Designing a minibinder against the ribonuclease VapC

This site on VapC, a ribonuclease from Gammaproteobacteria, poses a problem of mixed chemistry. Its helices display leucine, isoleucine and phenylalanine among many charged side chains, so a binder must cover greasy surface without stranding charges away from water.

Target sequence: MKLFLDACAVIYLIESHQEQGRKTRVLVDDARKANAQLAVSRLSFLECRVLPLKTRNAELLDCYDRFFRLPGLEIVELDTTVIDIATELRANHAGTLRTPDAIQLACALLSGADQFLTGDKKLAAIQEIKVIVV

Starting binder, 65 residues: NNRSEEEQAEALIEKYEGSPSIWGAQVKIEEELAELGLSPLADDARDRANERNEAREDELERERQ

Computed backbone of the complex, before any changes:
């Protein structure tokens, strides 16, 4: 089983003390106990680090660097294949799917993920992959 | 080492207290417990670390008021 996390799910996992963070950590911990593969996009490496860089939060930057070096974590790189898939996803969803979400979903599909974990309930309507909203 | 297993787990929880990465701290505690041969304590240590983080956040919220 492969669980893909979008950028907000990664941020919740690492930083959030609130209910969405607690739910995310439970889901990830359950997946790890079941020996599931975790996957993320390289786009999430960008998105997670913008605010920590702006605020000069070196400790938090180090925490994200460690997460992206987690043994067994799959990182889907952003290449032309991902862009082609994201383009098709946007076309199929009548322009309601924003580009960052399309790229995340494209990475998840390319990785062969079984589940897509997000904090955005609007993505629950996506049919191409099983979406879990926290 | 003459320290009790509970004292070793407590020390790890304290070592990672206040980490900006909640999940990262939990993973590090789990890894270091495994290195000590104390993997059976990992679930409890994670729960205790979470309780401390929640109590600390509640205290910080009150101080901002």

All structures and effects on binding here are a prediction model's plausible guesses, not measurements. Each step makes substitutions in the incumbent, the best binder so far, and is compared with it. Substitutions carry forward only when a variant becomes the incumbent.

1. What does Pro20→Glu do in the binder's loop before helix 2? Prediction: computed binding goes down. Proline rests against target Glu59, Leu60 and Cys63, whereas the variant cannot be placed reliably. Losing the rigid ring may loosen the loop.

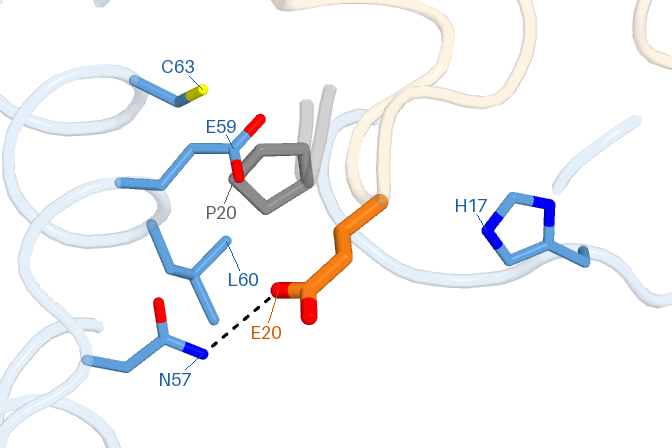
Pro20→Glu, with the old side chain gray, the new one orange, and target His17, Asn57, Glu59, Leu60 and Cys63 blue. The close-ups each come from a single predicted structure, whose polar contacts are dashed; the text follows the consensus of the predictions, so the two can differ.

2. How does a positive charge, Pro20→Lys, fare? Prediction: the variant is expected to be a weaker binder. Lysine could in principle pair with target Glu59, but no dependable arrangement emerges.

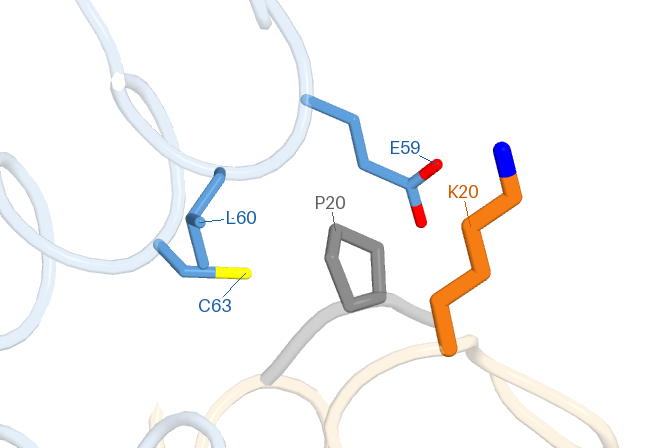
Pro20→Lys beside target Glu59, Leu60 and Cys63.

3. What if Pro20→Lys comes with Trp23→Tyr in helix 2? Prediction: the effect is negative. Tryptophan lies against a target patch including Leu13, Val28 and Phe67, and hydrogen-bonds to Asp29. The new contacts are uncertain, and since Lys20 is unfavorable alone, tyrosine cannot be singled out.

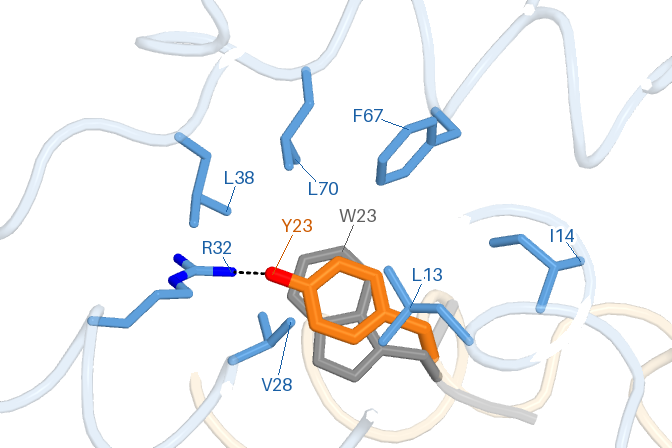
Trp23→Tyr among target residues including Leu13, Val28, Arg32 and Phe67.

4. What about Pro20→His with Glu57→Val in helix 3? Prediction: computed binding falls. The original residues touch the target around Leu60 and at His17, respectively. Without a trustworthy model of the variant complex, either change could be responsible.

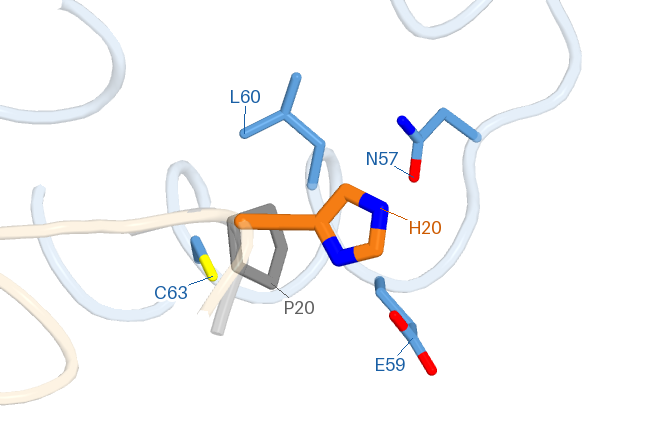
Pro20→His near target Asn57, Glu59, Leu60 and Cys63.

5. Does a large aromatic ring, Pro20→Trp, suit the loop? Prediction: a weaker binder is expected. Tryptophan offers more nonpolar surface for target Leu60, yet its placement is unresolved. Greasiness alone seems not to replace proline.

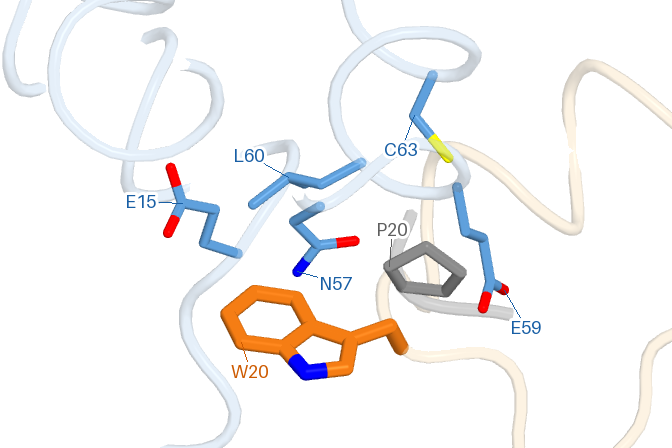
Pro20→Trp with target Glu15, Asn57, Glu59, Leu60 and Cys63.

6. What follows from Asp43→Ser and Arg46→Gly in helix 3? Prediction: the effect on binding is negative. The old side chains form salt bridges with target Lys33 and Asp29, respectively, and the variant has no settled position. Lost charge pairing and glycine's poor helix propensity are both plausible causes.

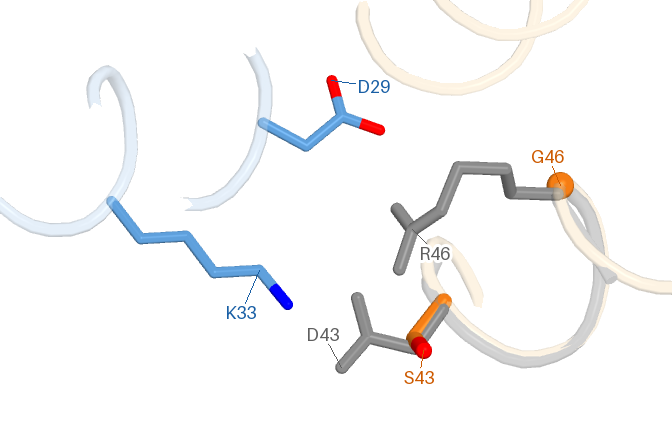
Asp43→Ser and Arg46→Gly, overlaid on the incumbent's pose, with target Asp29 and Lys33.

7. How does Pro20→Glu combine with Glu57→Tyr? Prediction: computed binding goes up, and this variant becomes the incumbent. The binder shifts, and Glu20 makes backbone hydrogen bonds with target His17 and Glu59 and a hydrogen bond to Asn57, despite Glu59's like charge. Binder Ser21 takes over from Ile22 in bonding to the backbone of target Ile14. Tyr57, like the glutamate before it, leans on target His17, perhaps more snugly. Comparison with step 1 shows that tyrosine helps alongside Glu20, though it is never tested alone.

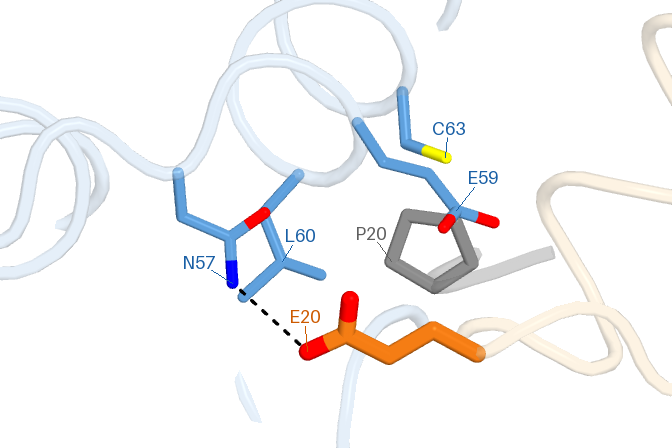
Pro20→Glu facing target Asn57, Glu59, Leu60 and Cys63.

8. What happens with shorter acids, Glu20→Asp and Glu30→Asp? Prediction: the effect is strongly negative. Glu20 bonds to target Asn57, while Glu30 in helix 2 pairs with target Arg32. Aspartate may not reach these partners, but the modelled complex is too uncertain to tell.

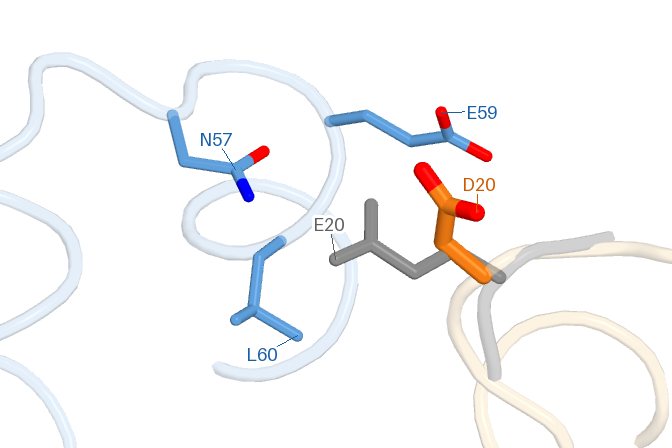
Glu20→Asp beside target Asn57, Glu59 and Leu60.

9. How does helix 2 take Trp23→Phe with Gln26→Lys? Prediction: a much weaker binder is expected. Trp23 hydrogen-bonds to target Asp29, which Gln26 only grazes. Phenylalanine cannot make that bond, though with paired changes and no reliable structure, this explanation is tentative.

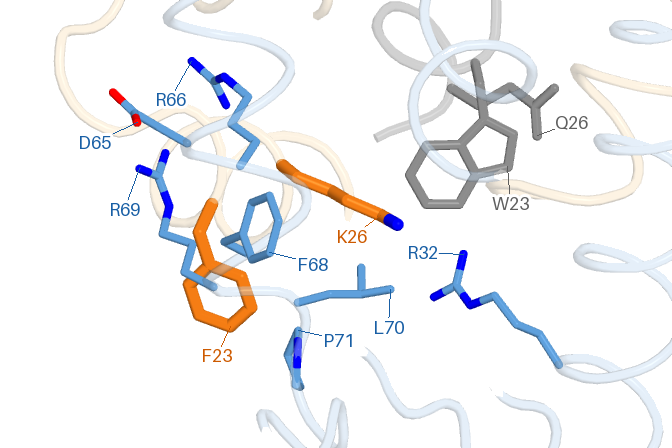
Trp23→Phe and Gln26→Lys, overlaid on the incumbent's pose, with target residues including Arg32, Arg66 and Leu70.

10. And Trp23→Tyr on its own? Prediction: the effect is positive, giving a new incumbent. Tyrosine keeps tryptophan's contacts with target Leu13, Ile14, Arg25, Val28 and Phe67, leaves Leu70, and hydrogen-bonds to Arg32 instead of Asp29. Binder Val27 also reaches target Phe67, and binder Glu32 pairs with target Arg66. A smaller ring with a polar tip appears to suit this greasy patch and its charged rim.

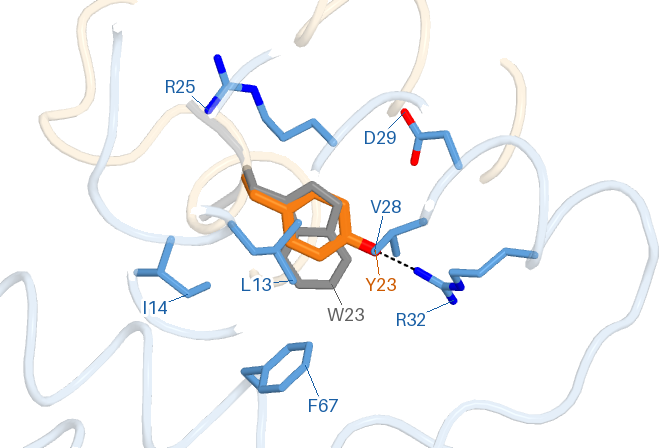
Trp23→Tyr among target residues including Leu13, Ile14, Asp29 and Arg32.

11. What does Asp47→Pro do in helix 3? Prediction: computed binding drops sharply. The acid that pairs with target Lys33 is gone, and no clear binding mode remains. Proline, lacking a backbone NH, probably disturbs the helix too.

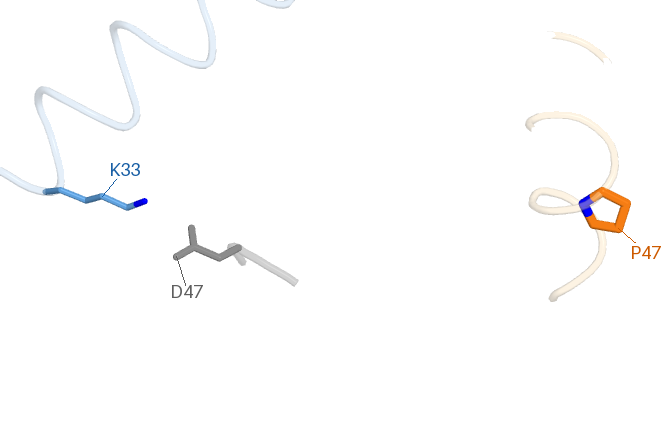
Asp47→Pro, overlaid on the incumbent's pose, with target Lys33.

12. How does the loop respond to Ser21→Tyr? Prediction: the variant is expected to bind far more weakly. Serine nestles against target Ile14 and hydrogen-bonds to its backbone. The new geometry is unresolved, but tyrosine is probably too long to put its hydroxyl in the same spot.

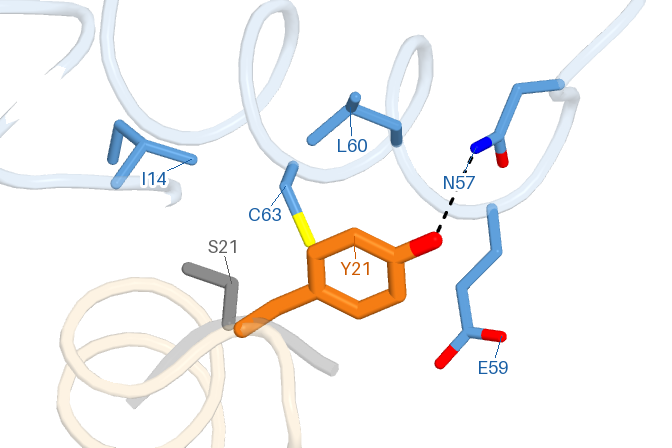
Ser21→Tyr near target Ile14, Asn57, Glu59, Leu60 and Cys63.

13. What about Ser21→Ile with Arg46→Gly? Prediction: the effect is large and negative. These remove the hydroxyl beside target Ile14 and the salt bridge to target Asp29, leaving the binder's placement in doubt. Either loss could matter.

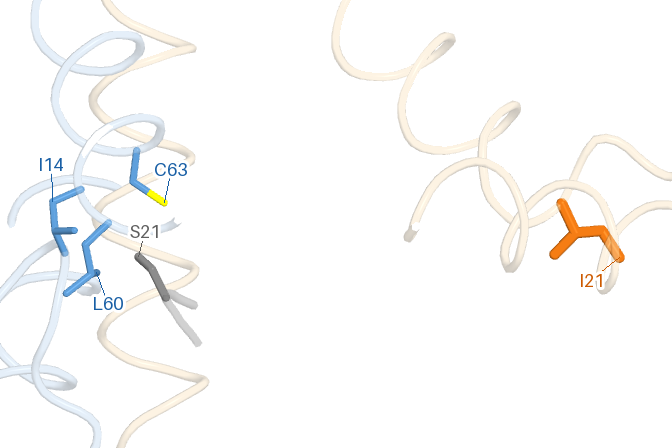
Ser21→Ile, overlaid on the incumbent's pose, with target Ile14, Leu60 and Cys63.

14. What if acids become amides, through Glu31→Gln and Glu61→Gln? Prediction: computed binding goes down steeply. In helix 2, Glu31 forms salt bridges with target Arg66 and Arg69, whereas glutamine touches and hydrogen-bonds to just Arg66. The binder shifts, and its Val27 leaves target Phe67. Position 61 in helix 3 merely brushes target Gln18 either way, so position 31 is the likelier cause, though it is not isolated.

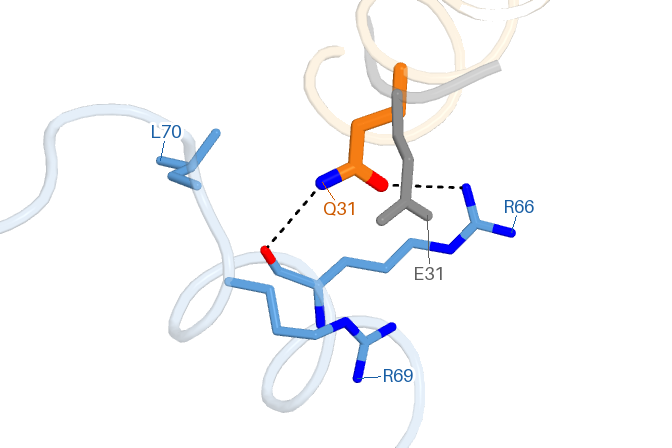
Glu31→Gln facing target Arg66, Arg69 and Leu70.

15. How do Val27→Ile and Lys28→Gln fare in helix 2? Prediction: binding is about unchanged, so the incumbent stays. Isoleucine adds contact with target Leu70, while glutamine gives up a salt bridge to target Asp62. Bridges from binder Glu31 to target Arg69 and binder Glu32 to target Arg66 also disappear. Extra packing may offset the lost charge pairs.

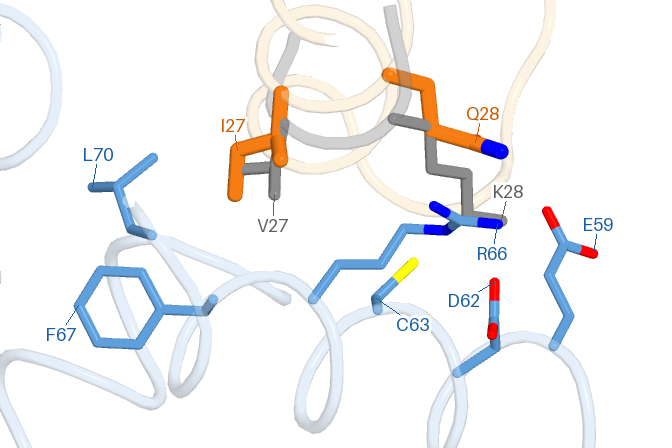
Val27→Ile and Lys28→Gln with target residues including Asp62, Arg66, Phe67 and Leu70.

16. What comes of Ile22→Pro with Glu30→Tyr, also in helix 2? Prediction: a far weaker binder is expected. Ile22 lies against target His17 and Arg25, and Glu30 pairs with target Arg32. The variant finds no convincing fit, perhaps because proline alters the backbone or because tyrosine lacks the charge.

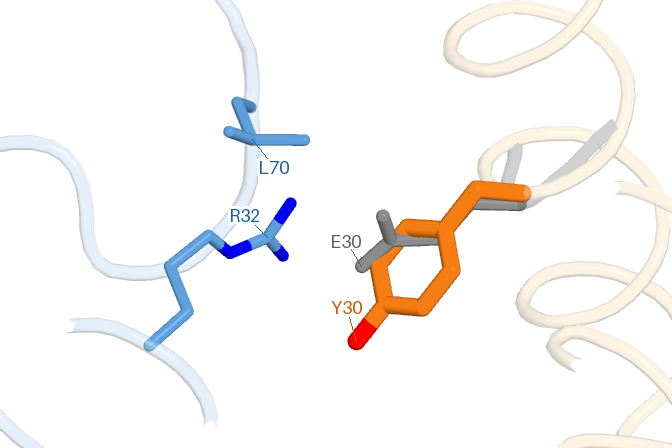
Glu30→Tyr, overlaid on the incumbent's pose, with target Arg32 and Leu70.

17. What is the effect of Glu20→Val with Asp43→Asn? Prediction: computed binding rises, and both join the incumbent. Valine keeps the backbone hydrogen bond to target His17 and touches Glu59 without a like charge, although glutamate's other hydrogen bonds go. Asn43 settles against target Lys33, where aspartate has no steady contact in the preceding incumbent. Relief of repulsion may contribute, but neither substitution is tested separately.

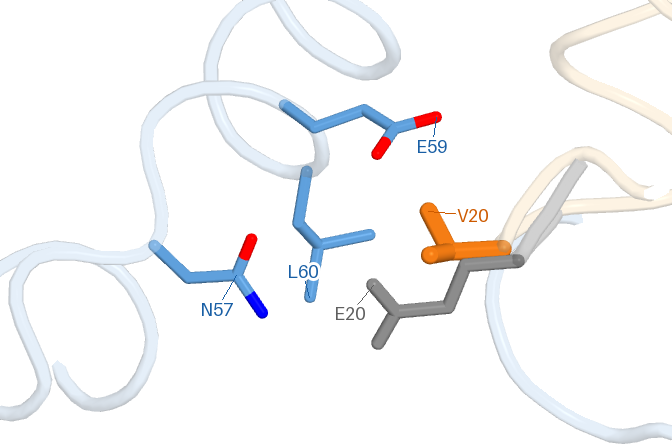
Glu20→Val beside target Asn57, Glu59 and Leu60.

18. Does Val27→Leu change anything? Prediction: the variant is expected to be a stronger binder and takes over as incumbent. Valine at this stage touches only target Arg66, while the longer leucine also reaches Phe67, which binder Tyr23 gives up along with Val28. Binder Lys28 gains a salt bridge to target Glu59, and binder Asn50 a hydrogen bond to target Arg25, so the benefit may be spread across the interface.

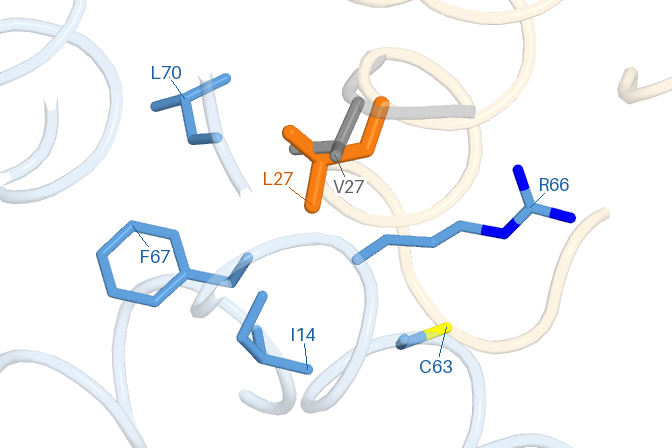
Val27→Leu among target Ile14, Cys63, Arg66, Phe67 and Leu70.

19. How does Glu54→Trp fare in helix 3? Prediction: the effect is strongly negative. Tryptophan lies against target His17, Arg22 and Arg25, but forfeits glutamate's salt bridges to those arginines. Charge pairing seems to be worth more here than added surface.

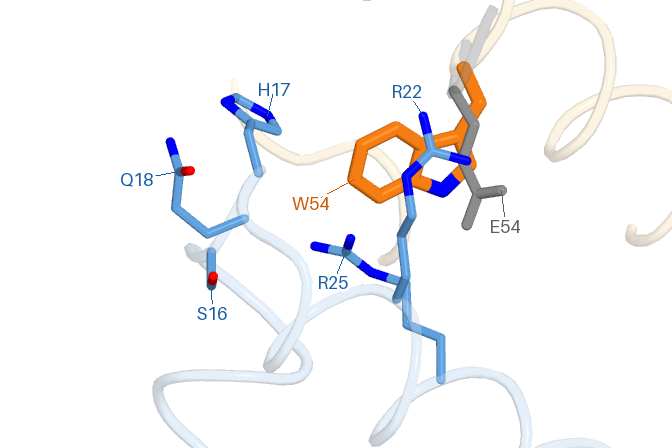
Glu54→Trp with target Ser16, His17, Gln18, Arg22 and Arg25.

The best design overall is the incumbent from step 18, predicted to bind far more strongly than the start. It carries Pro20→Val, Trp23→Tyr, Val27→Leu, Asp43→Asn and Glu57→Tyr.

Final sequence: NNRSEEEQAEALIEKYEGSVSIYGAQLKIEEELAELGLSPLANDARDRANERNEARYDELERERQ

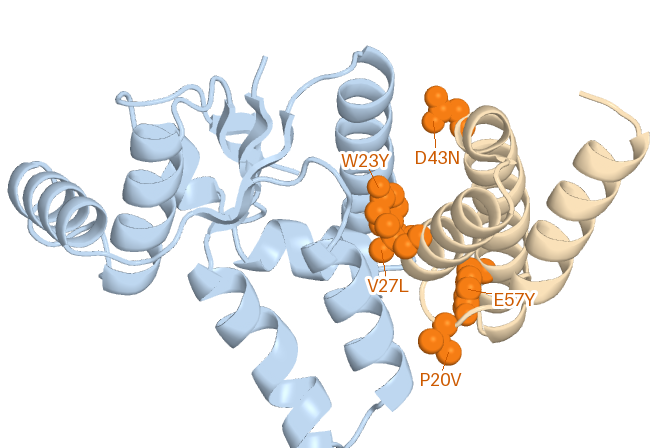
The final complex, with the target pale blue, the binder pale orange and side chains that differ from the start as orange spheres.

What does this target want? The predictions favor a nonpolar center on binder helix 2: a polar-tipped aromatic at 23 against target Leu13, Ile14 and Arg32, and leucine at 27 reaching target Phe67. In the loop they favor a small hydrogen-bonding serine at 21 beside target Ile14. Position 20 depends on context, with valine in the best combination. Binder Ile22 and Tyr57 cover target His17.

Around this center, the predictions favor complementary charges: binder acids at 30 for target Arg32, at 31 for Arg66 and Arg69, at 47 for Lys33 and at 54 for Arg22 and Arg25, plus binder Arg46 for target Asp29. The evidence at 30, 31 and 46 comes only from paired substitutions. The predictions argue against trading these charges for neutral groups, adding bulk at 21, or putting proline or glycine into the interface helices.